Scientist: The binder covers a mostly helical surface of a bacterial cytokinin riboside 5'-monophosphate phosphoribohydrolase, where hydrophobic patches border a cluster of charged side chains.

The target's sequence is: MKKITSIAVYCGSSLGHSDIYQQQAIAFAKEMVKREITLVYGGASVGIMGLIADTVLSLGGTVIGVIPALLEEREISHNNLTQLYKVDTMHQRKNKMIELADGFVALPGGYGTLEEYSEVFTWSQIGLHTKPCALLNINNFWQPLIDMTNKMADEGFLHEKYRHMAIVDDNPARIFEQFETYIAPAVKTYSK

The starting 83-residue minibinder is: SGDEELLFKMVLMFVMMIVAFEYGDDFSKEQLMKIFELKSKVMHENDYDAFDELKDFMKKHSKEAGDDFVKLMDKFFKMFSKN

This is the structural model for those sequences.
């Protein structure tokens, strides 16, 4: 079994319209601390991003942030993290978060959350990394994405083998258990 | 417009995933990293010269990938902009 000691979390820079997103982000943070899993995240002090970081820190957990100069004004850097990496670009942020984390979870969020998750998931499926990716499906938030990928597969734009590769669960503990048994897709080497 | 810009970026996001899944084996690791770097410039820096560079880079290293990228971008953008 693979030990998971750090997880990158993609989540929103706003709080959302419903208390359930905040409550479930706190529950996710509590489960991370209980399992001694380091939070790796975008480094912002606002929205769900700030809430999850503050919760982990308040419970005595470890938080690593990665914030790009391009977004620093908009996301407002967190000042009290265990460690903060400042990078120049979003591409560097994505790479650094992938390097630091043993697995990746998207919480509900906006377009930026979806874009970050879709890229790290794509990288896992084409072998740029071999680490697990999951959607925390609070309130069926991610169901439209799941429906879209099923439609892509049904219509022949997505190969059947990619239809079911994402881990989807609304329970943090079950996600972490599935990460421990994760088997990366078979891909060829990238040397041509 | 802002609505068309968001639509374009959402289309780019999904088309990149499709093309990476279908043609990822046509590219070295370094070439894939360049492709995703160019995508990131379009998505987060509004660098639309990087979009042209992305198209050219894909075609240079895999004509089929580059051709399908352009076709899918056009097809999905038209499909969703009419709704």
């Amino acid at each position: 079994m693979k030990k998971i000691t750090s997880i990158a979390v993609y989540c929103g820079s706003s709080l959302g319209h419903s208390d359930i997103y905040q409550q479930q982000a706190i529950a996710f943070a509590k489960e991370m601390v209980k399992r001694e899993i380091t939070l790796v995240y975008g480094g912002a002090s606002v929205g769900i991003m700030g809430l999850i970081a503050d919760t982990v820190l308040s419970l005595g957990g470890t938080v690593i942030g990665v914030i790009p100069a391009l977004l620093e004004e908009r996301e407002i850097s967190h000042n009290n993290l265990t460690q903060l990496y400042k990078v120049d670009t979003m591409h560097q942020r994505k790479n650094k978060m992938i390097e630091l984390a043993d697995g990746f979870v998207a919480l509900p969020g906006g377009y930026g959350t979806l874009e970050e998750y879709s890229e790290v998931f794509t990288w896992s499926q084409i072998g740029l990394h071999t680490k697990p990716c999951a959607l925390l499906n609070i309130n069926n938030f991610w169901q439209p994405l799941i429906d879209m990928t099923n439609k892509m597969a049904d219509e022949g734009f997505l190969h059947e083998k990619y239809r079911h590769m994402a881990i989807v669960d609304d329970n943090p503990a079950r996600i972490f258990e599935q990460f421990e048994t994760y088997i990366a897709p078979a891909v060829k080497t990238y040397s041509k | 417009s802002g609505d068309e810009e968001l639509l374009f970026k959402m289309v780019l996001m999904f088309v990149m995933m499709i093309v990476a899944f279908e043609y990822g084996d046509d590219f070295s690791k370094e070439q894939l990293m360049k492709i995703f770097e160019l995508k990131s410039k379009v998505m987060h820096e509004n660098d639309y010269d990087a979009f042209d560079e992305l198209k050219d880079f894909m075609k240079k290293h895999s004509k089929e990938a580059g051709d399908d990228f352009v076709k899918l971008m056009d097809k999905f953008f038209k499909m969703f902009s009419k709704n």

Colleague: Every structure and binding effect here is computed, not measured. The binder lays its first two helices across that surface.

Scientist: Binder Leu32 touches target Ile126 and Leu128, binder Ser40 hydrogen-bonds to the backbone of target His91, and binder Leu72 has no steady partner. What is the effect of Leu32 to Glu, Ser40 to Pro and Leu72 to Glu?

Colleague: Predicted binding suffers greatly, and no reliable pose emerges. Proline may disrupt the second helix and the charges may spoil hydrophobic packing, but their effects cannot be separated.

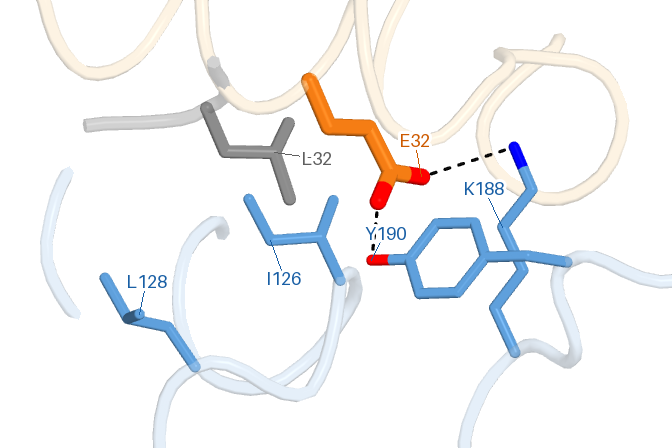
Leu32 to Glu, old side chain gray and new orange, with target Ile126 and Leu128 in blue. These views use one predicted model apiece and draw its polar contacts as dashes; the text follows the consensus of the predictions, so the two can differ.

Scientist: Binder Met33 rests on target Trp123, while binder Lys9 and Phe80 lack steady contacts. How does a variant with Lys9 to Gly, Met33 to Glu and Phe80 to Tyr rank?

Colleague: Far below the start in predicted binding. Gly9 makes a backbone hydrogen bond to target Tyr111 and Tyr80 meets target Met148, but Glu33 only grazes target His91 and Trp123. Lost packing on the tryptophan may outweigh the gains.

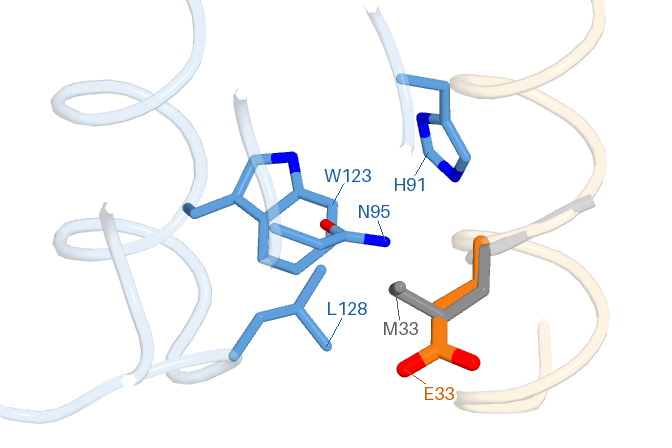
Met33 to Glu, with target His91 and Trp123.

Scientist: Binder Ala20 touches target Ile126; binder Phe21 touches target Phe121, Thr122, Gln125, Leu158 and Tyr162; and binder Lys39 forms salt bridges with target Glu115 and Glu119. Do Ala20 to Lys, Phe21 to Leu and Lys39 to Leu help or hurt?

Colleague: They hurt badly in the prediction, leaving the binder's placement uncertain. Losing the salt bridges is one possible cause, though no change is isolated here.

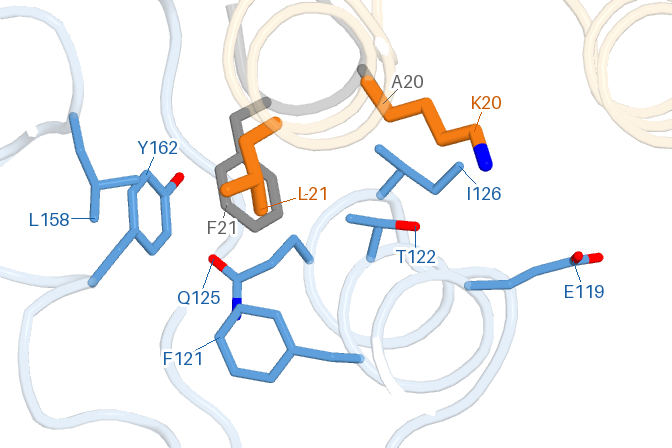
Phe21 to Leu and Ala20 to Lys, with target Phe121, Ile126 and Tyr162.

Scientist: Binder Phe21 sits in that same patch, binder Phe27 has no steady partner, and binder Lys29 brushes target Leu128. Would Phe21 to Tyr, Phe27 to Glu and Lys29 to His strengthen the grip?

Colleague: No, the modelled grip is much weaker, with no dependable pose. The added hydroxyl might crowd the patch, or the binder's loop might need its phenylalanine.

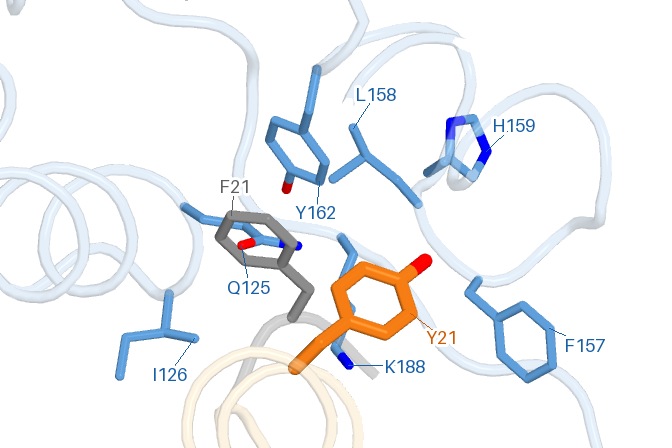
Phe21 to Tyr, with target Gln125, Leu158 and Tyr162.

Scientist: Binder Phe14, in the first helix, lies against target Leu145, Met148 and Met152. What does Phe14 to Gln do?

Colleague: It is unfavourable for predicted binding. Gln14 only skims target Met152, and binder Met13 loses target Ser118. A polar amide probably covers this greasy patch poorly.

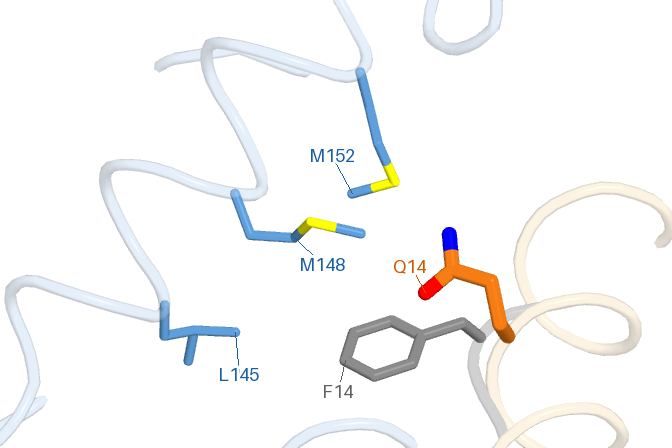
Phe14 to Gln, with target Leu145, Met148 and Met152.

Scientist: Binder Leu6 touches target Tyr111, binder Glu45 touches target Leu70, and binder Phe76 has no lasting contact. Where do Leu6 to Lys, Glu45 to Gln and Phe76 to Tyr place the design?

Colleague: Below the running best, still the start, in computed binding. Gln45 keeps its partner and Tyr76 gains none, while Lys6 lets go of target Tyr111, which may explain the drop.

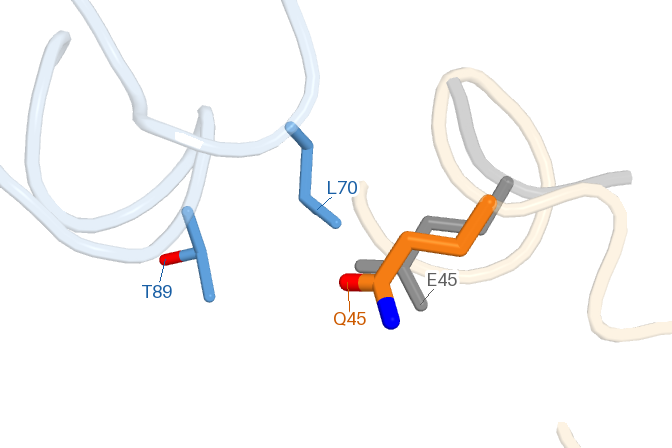
Glu45 to Gln, with target Leu70 and Thr89.

Scientist: Binder Phe36, in the second helix, contacts target Glu119, Trp123, Ile126 and Leu128. Does Phe36 to Leu help or hurt?

Colleague: It is predicted to hurt severely. Leu36 keeps target Glu119 and Trp123 but misses the others. Being hydrophobic seems insufficient here without the ring's reach.

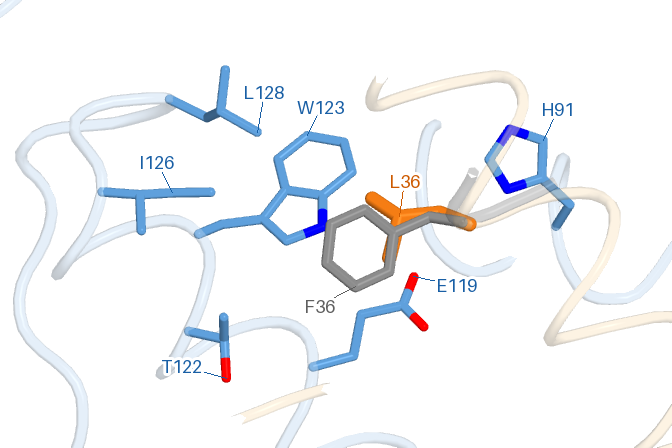
Phe36 to Leu, with target Trp123, Ile126 and Leu128.

Scientist: Would Phe21 to Leu alone, replacing the ring amid target Phe121, Leu158 and their neighbours, tighten the grip?

Colleague: Yes, predicted binding strengthens, and this becomes the running best. Leu21 keeps target Thr122, Gln125 and Tyr162. Binder Ala20 loses target Ile126, but binder Lys75 and Phe80 now reach target Phe157 and Met148, respectively. A smaller side chain may let the fourth helix settle closer. The earlier variant containing this change concealed its benefit.

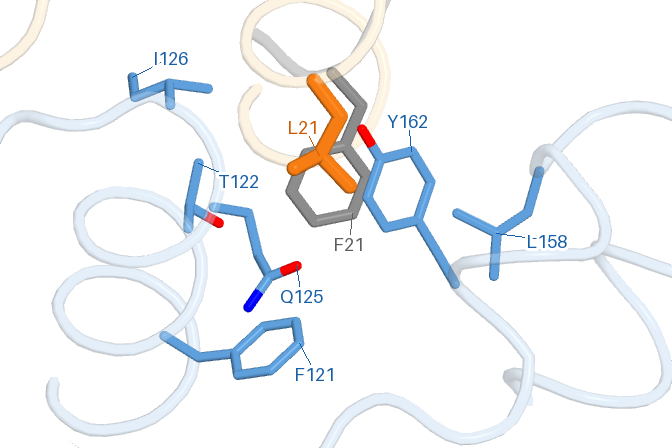
Phe21 to Leu, with target Thr122, Gln125 and Tyr162.

Scientist: Binder Leu21 now holds those contacts, binder Gly24 has no steady one, and binder Met43 leans on target Glu115. How would you characterise Leu21 to Met, Gly24 to Val and Met43 to Gln?

Colleague: Favourable: modelled binding improves, and all three are carried forward. Met21 regains target Phe121. Val24 nestles against target Ile126 and Lys188, with a backbone hydrogen bond to the latter. Gln43 stays against target Glu115 and hydrogen-bonds to target Tyr111. Fuller packing and a better polar match could both contribute, but no single change can claim the gain.

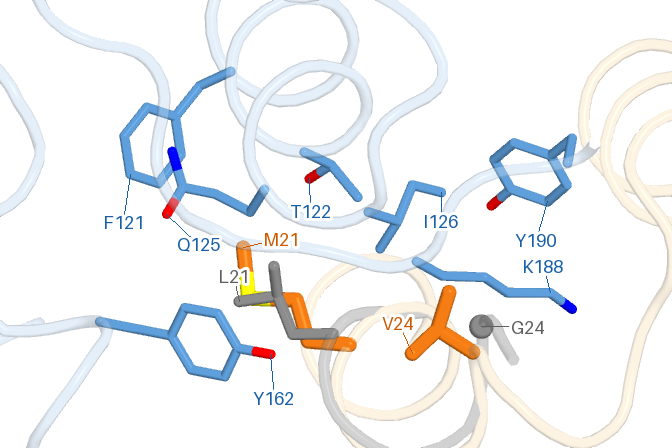
Leu21 to Met and Gly24 to Val, with target Phe121, Ile126 and Lys188.

Scientist: Binder Phe27 now makes a backbone hydrogen bond to target Lys188, binder Phe36 spans its patch, and binder Glu45 touches target Leu70. How do Phe27 to Trp, Phe36 to Leu and Glu45 to Trp rank?

Colleague: Far below the new running best in predicted binding. Trp27 merely brushes target Tyr190, Trp45 stays on target Leu70, and Leu36 retains only target Trp123. The leucine probably contributes, given its effect alone.

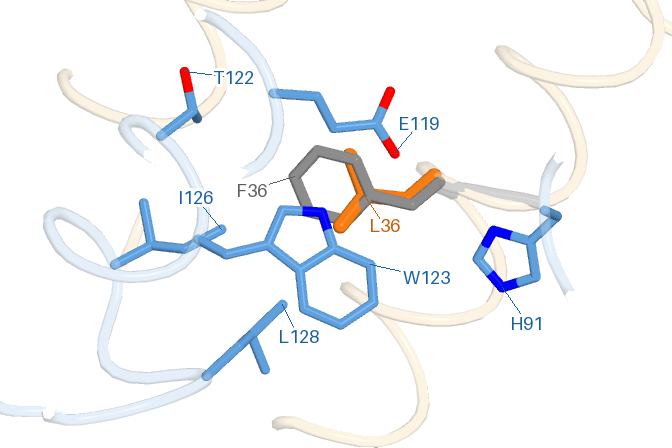
Phe36 to Leu, with target Glu119, Trp123 and Ile126.

Scientist: Binder Ser40 still bonds to the backbone of target His91, while binder Tyr23 and Lys78 lack steady partners. Do Tyr23 to His, Ser40 to His and Lys78 to Glu help or hurt?

Colleague: They hurt expected binding. His40 touches target His91 without the hydrogen bond, and binder His44 and Glu45 lose target Met90 and Leu70, respectively. The larger ring may nudge this end of the helix away.

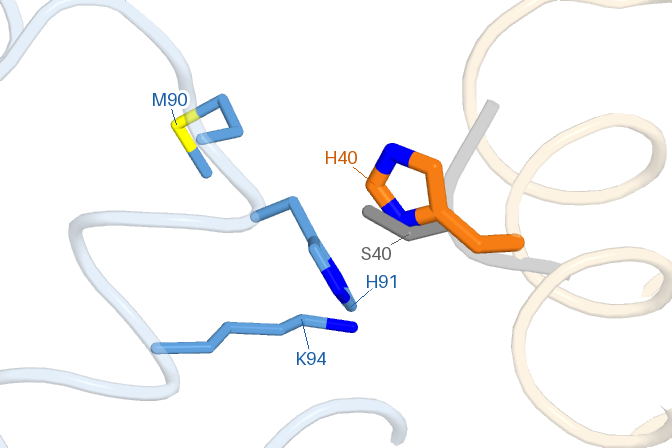
Ser40 to His, with target Met90, His91 and Lys94.

Scientist: Binder Glu4 has no steady contact, while binder Met33 and Ser40 meet target Trp123 and His91. Would Glu4 to Ala, Met33 to His and Ser40 to His strengthen the grip?

Colleague: No, the predicted grip weakens. His33 stays on target Trp123, and His40 hydrogen-bonds to target His91, Lys94 and Glu119. However, binder Lys9 loses its packing on target Tyr111, and binder Val24 loses target Lys188. The new bonds may come at the expense of the first helix's fit.

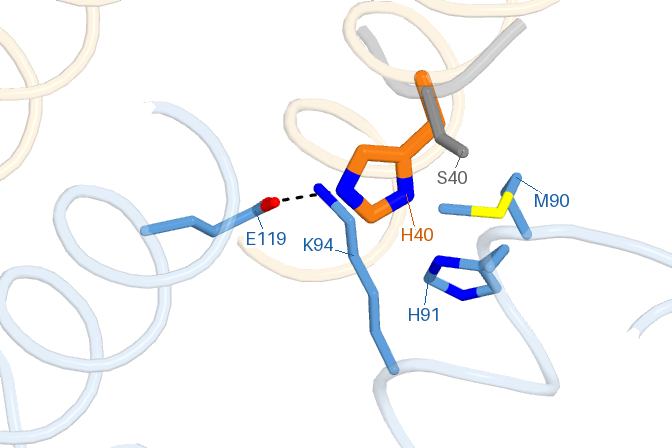
Ser40 to His, with target His91, Lys94 and Glu119.

Scientist: Binder Met17 grazes target Phe121, Thr122 and Met152, and binder Phe36 covers the patch around target Trp123. Binder His44 touches target Met90 and hydrogen-bonds to target Lys94 and Glu115. What is the effect of Met17 to Phe, Phe36 to Gly and His44 to Asp?

Colleague: Computed binding suffers heavily. Phe17 settles against target Phe121, Thr122 and Leu158, but Gly36 leaves its patch bare. Asp44 forms a salt bridge with target Lys94 while sitting near the like charge of target Glu115. The missing ring and that repulsion are plausible causes.

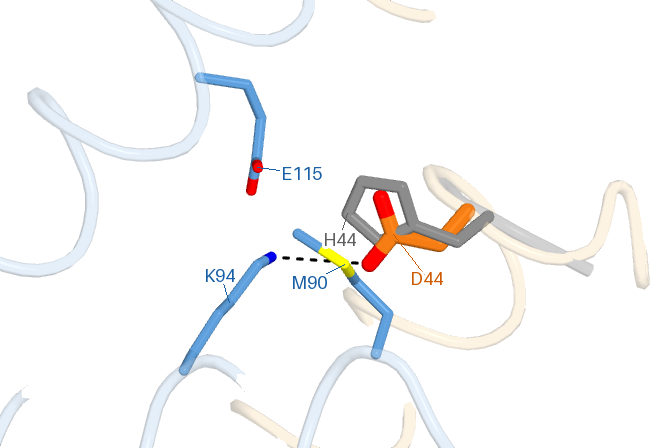
His44 to Asp, with target Met90, Lys94 and Glu115.

Scientist: How does Ser40 to His rank by itself, replacing the serine that bonds to target His91?

Colleague: Below the running best in predicted binding. His40 touches that residue without bonding, and binder Lys9, Val24 and Glu37 lose packing contacts. Every variant with histidine here falls behind, with or without hydrogen bonds, which suggests limited room.

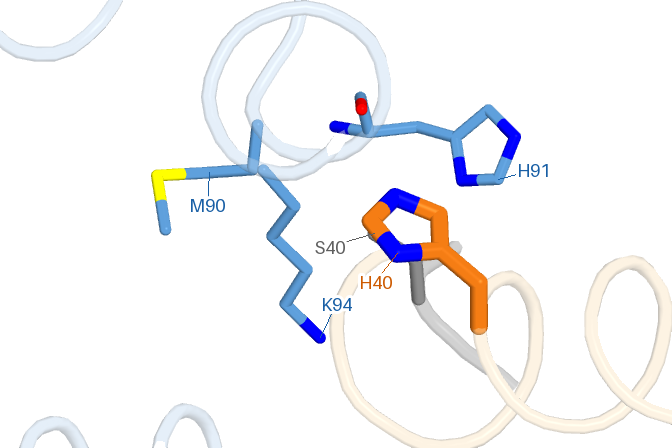
Ser40 to His, beside target Met90, His91 and Lys94.

Scientist: And Met33 to His alone, where the methionine lies on target Trp123: does it help or hurt?

Colleague: Neither; predicted binding is about the same, so methionine stays. His33 keeps the contact, though binder Val24 loses its hydrogen bond to target Lys188. Either side chain seems able to cover the tryptophan.

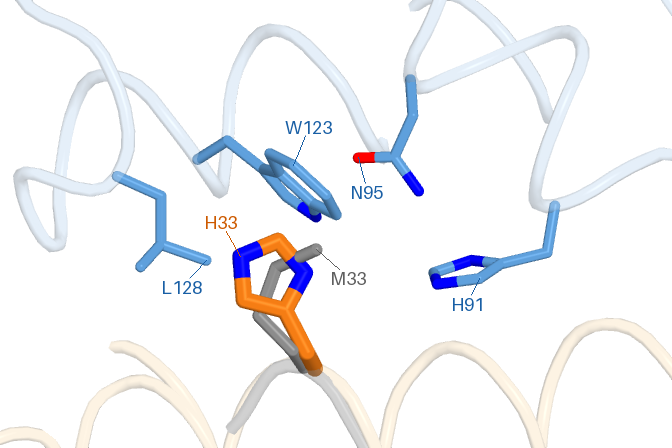
Met33 to His, with target His91 and Trp123.

Scientist: Binder Lys55, in the third helix, has no steady target contact. Would Lys55 to Arg strengthen the grip?

Colleague: No, modelled binding stays roughly where it was, and the change is not kept. Arginine preserves the charge and also finds no partner, which probably explains it.

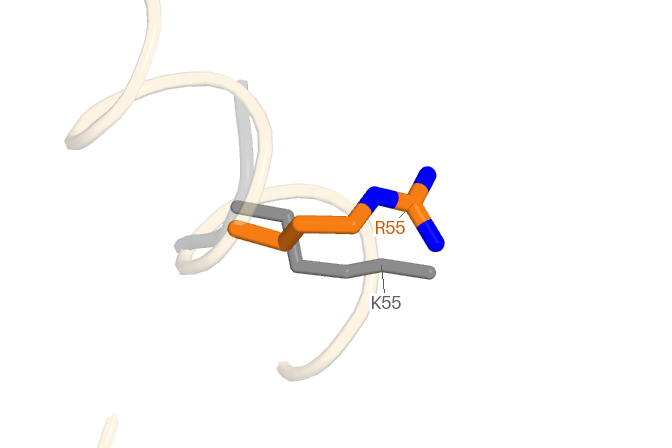
Lys55 to Arg, with no target residue near enough to draw.

Scientist: Which design is best overall?

Colleague: The one carrying Phe21 to Met, Gly24 to Val and Met43 to Gln. It is predicted to bind better than the start, with a confidently modelled interface.

Its sequence is: SGDEELLFKMVLMFVMMIVAMEYVDDFSKEQLMKIFELKSKVQHENDYDAFDELKDFMKKHSKEAGDDFVKLMDKFFKMFSKN

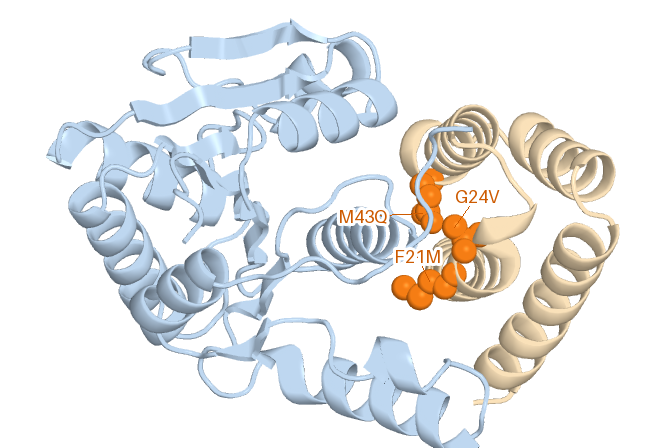
The whole final complex, target pale blue and binder pale orange, with the side chains that differ from the start as orange spheres.

Scientist: So what does this target want from a binder?

Colleague: The predictions favour large hydrophobic rings at binder positions 14 and 36, facing the patches around target Met152 and Trp123. At binder position 21 they prefer leucine to phenylalanine, and methionine does well in combination with Val24 and Gln43. Binder position 40 suits a small hydrogen-bonding serine, while position 33 accepts methionine or histidine.

Less certainly, since they change only in groups, the predictions favour keeping binder Leu6 and Leu32 for packing, and binder Lys39 and His44 against the charged cluster around target Glu115. They argue against shrinking binder Phe36, making Phe14 polar or enlarging Ser40, and probably against putting proline in the second helix or charges on the hydrophobic contacts.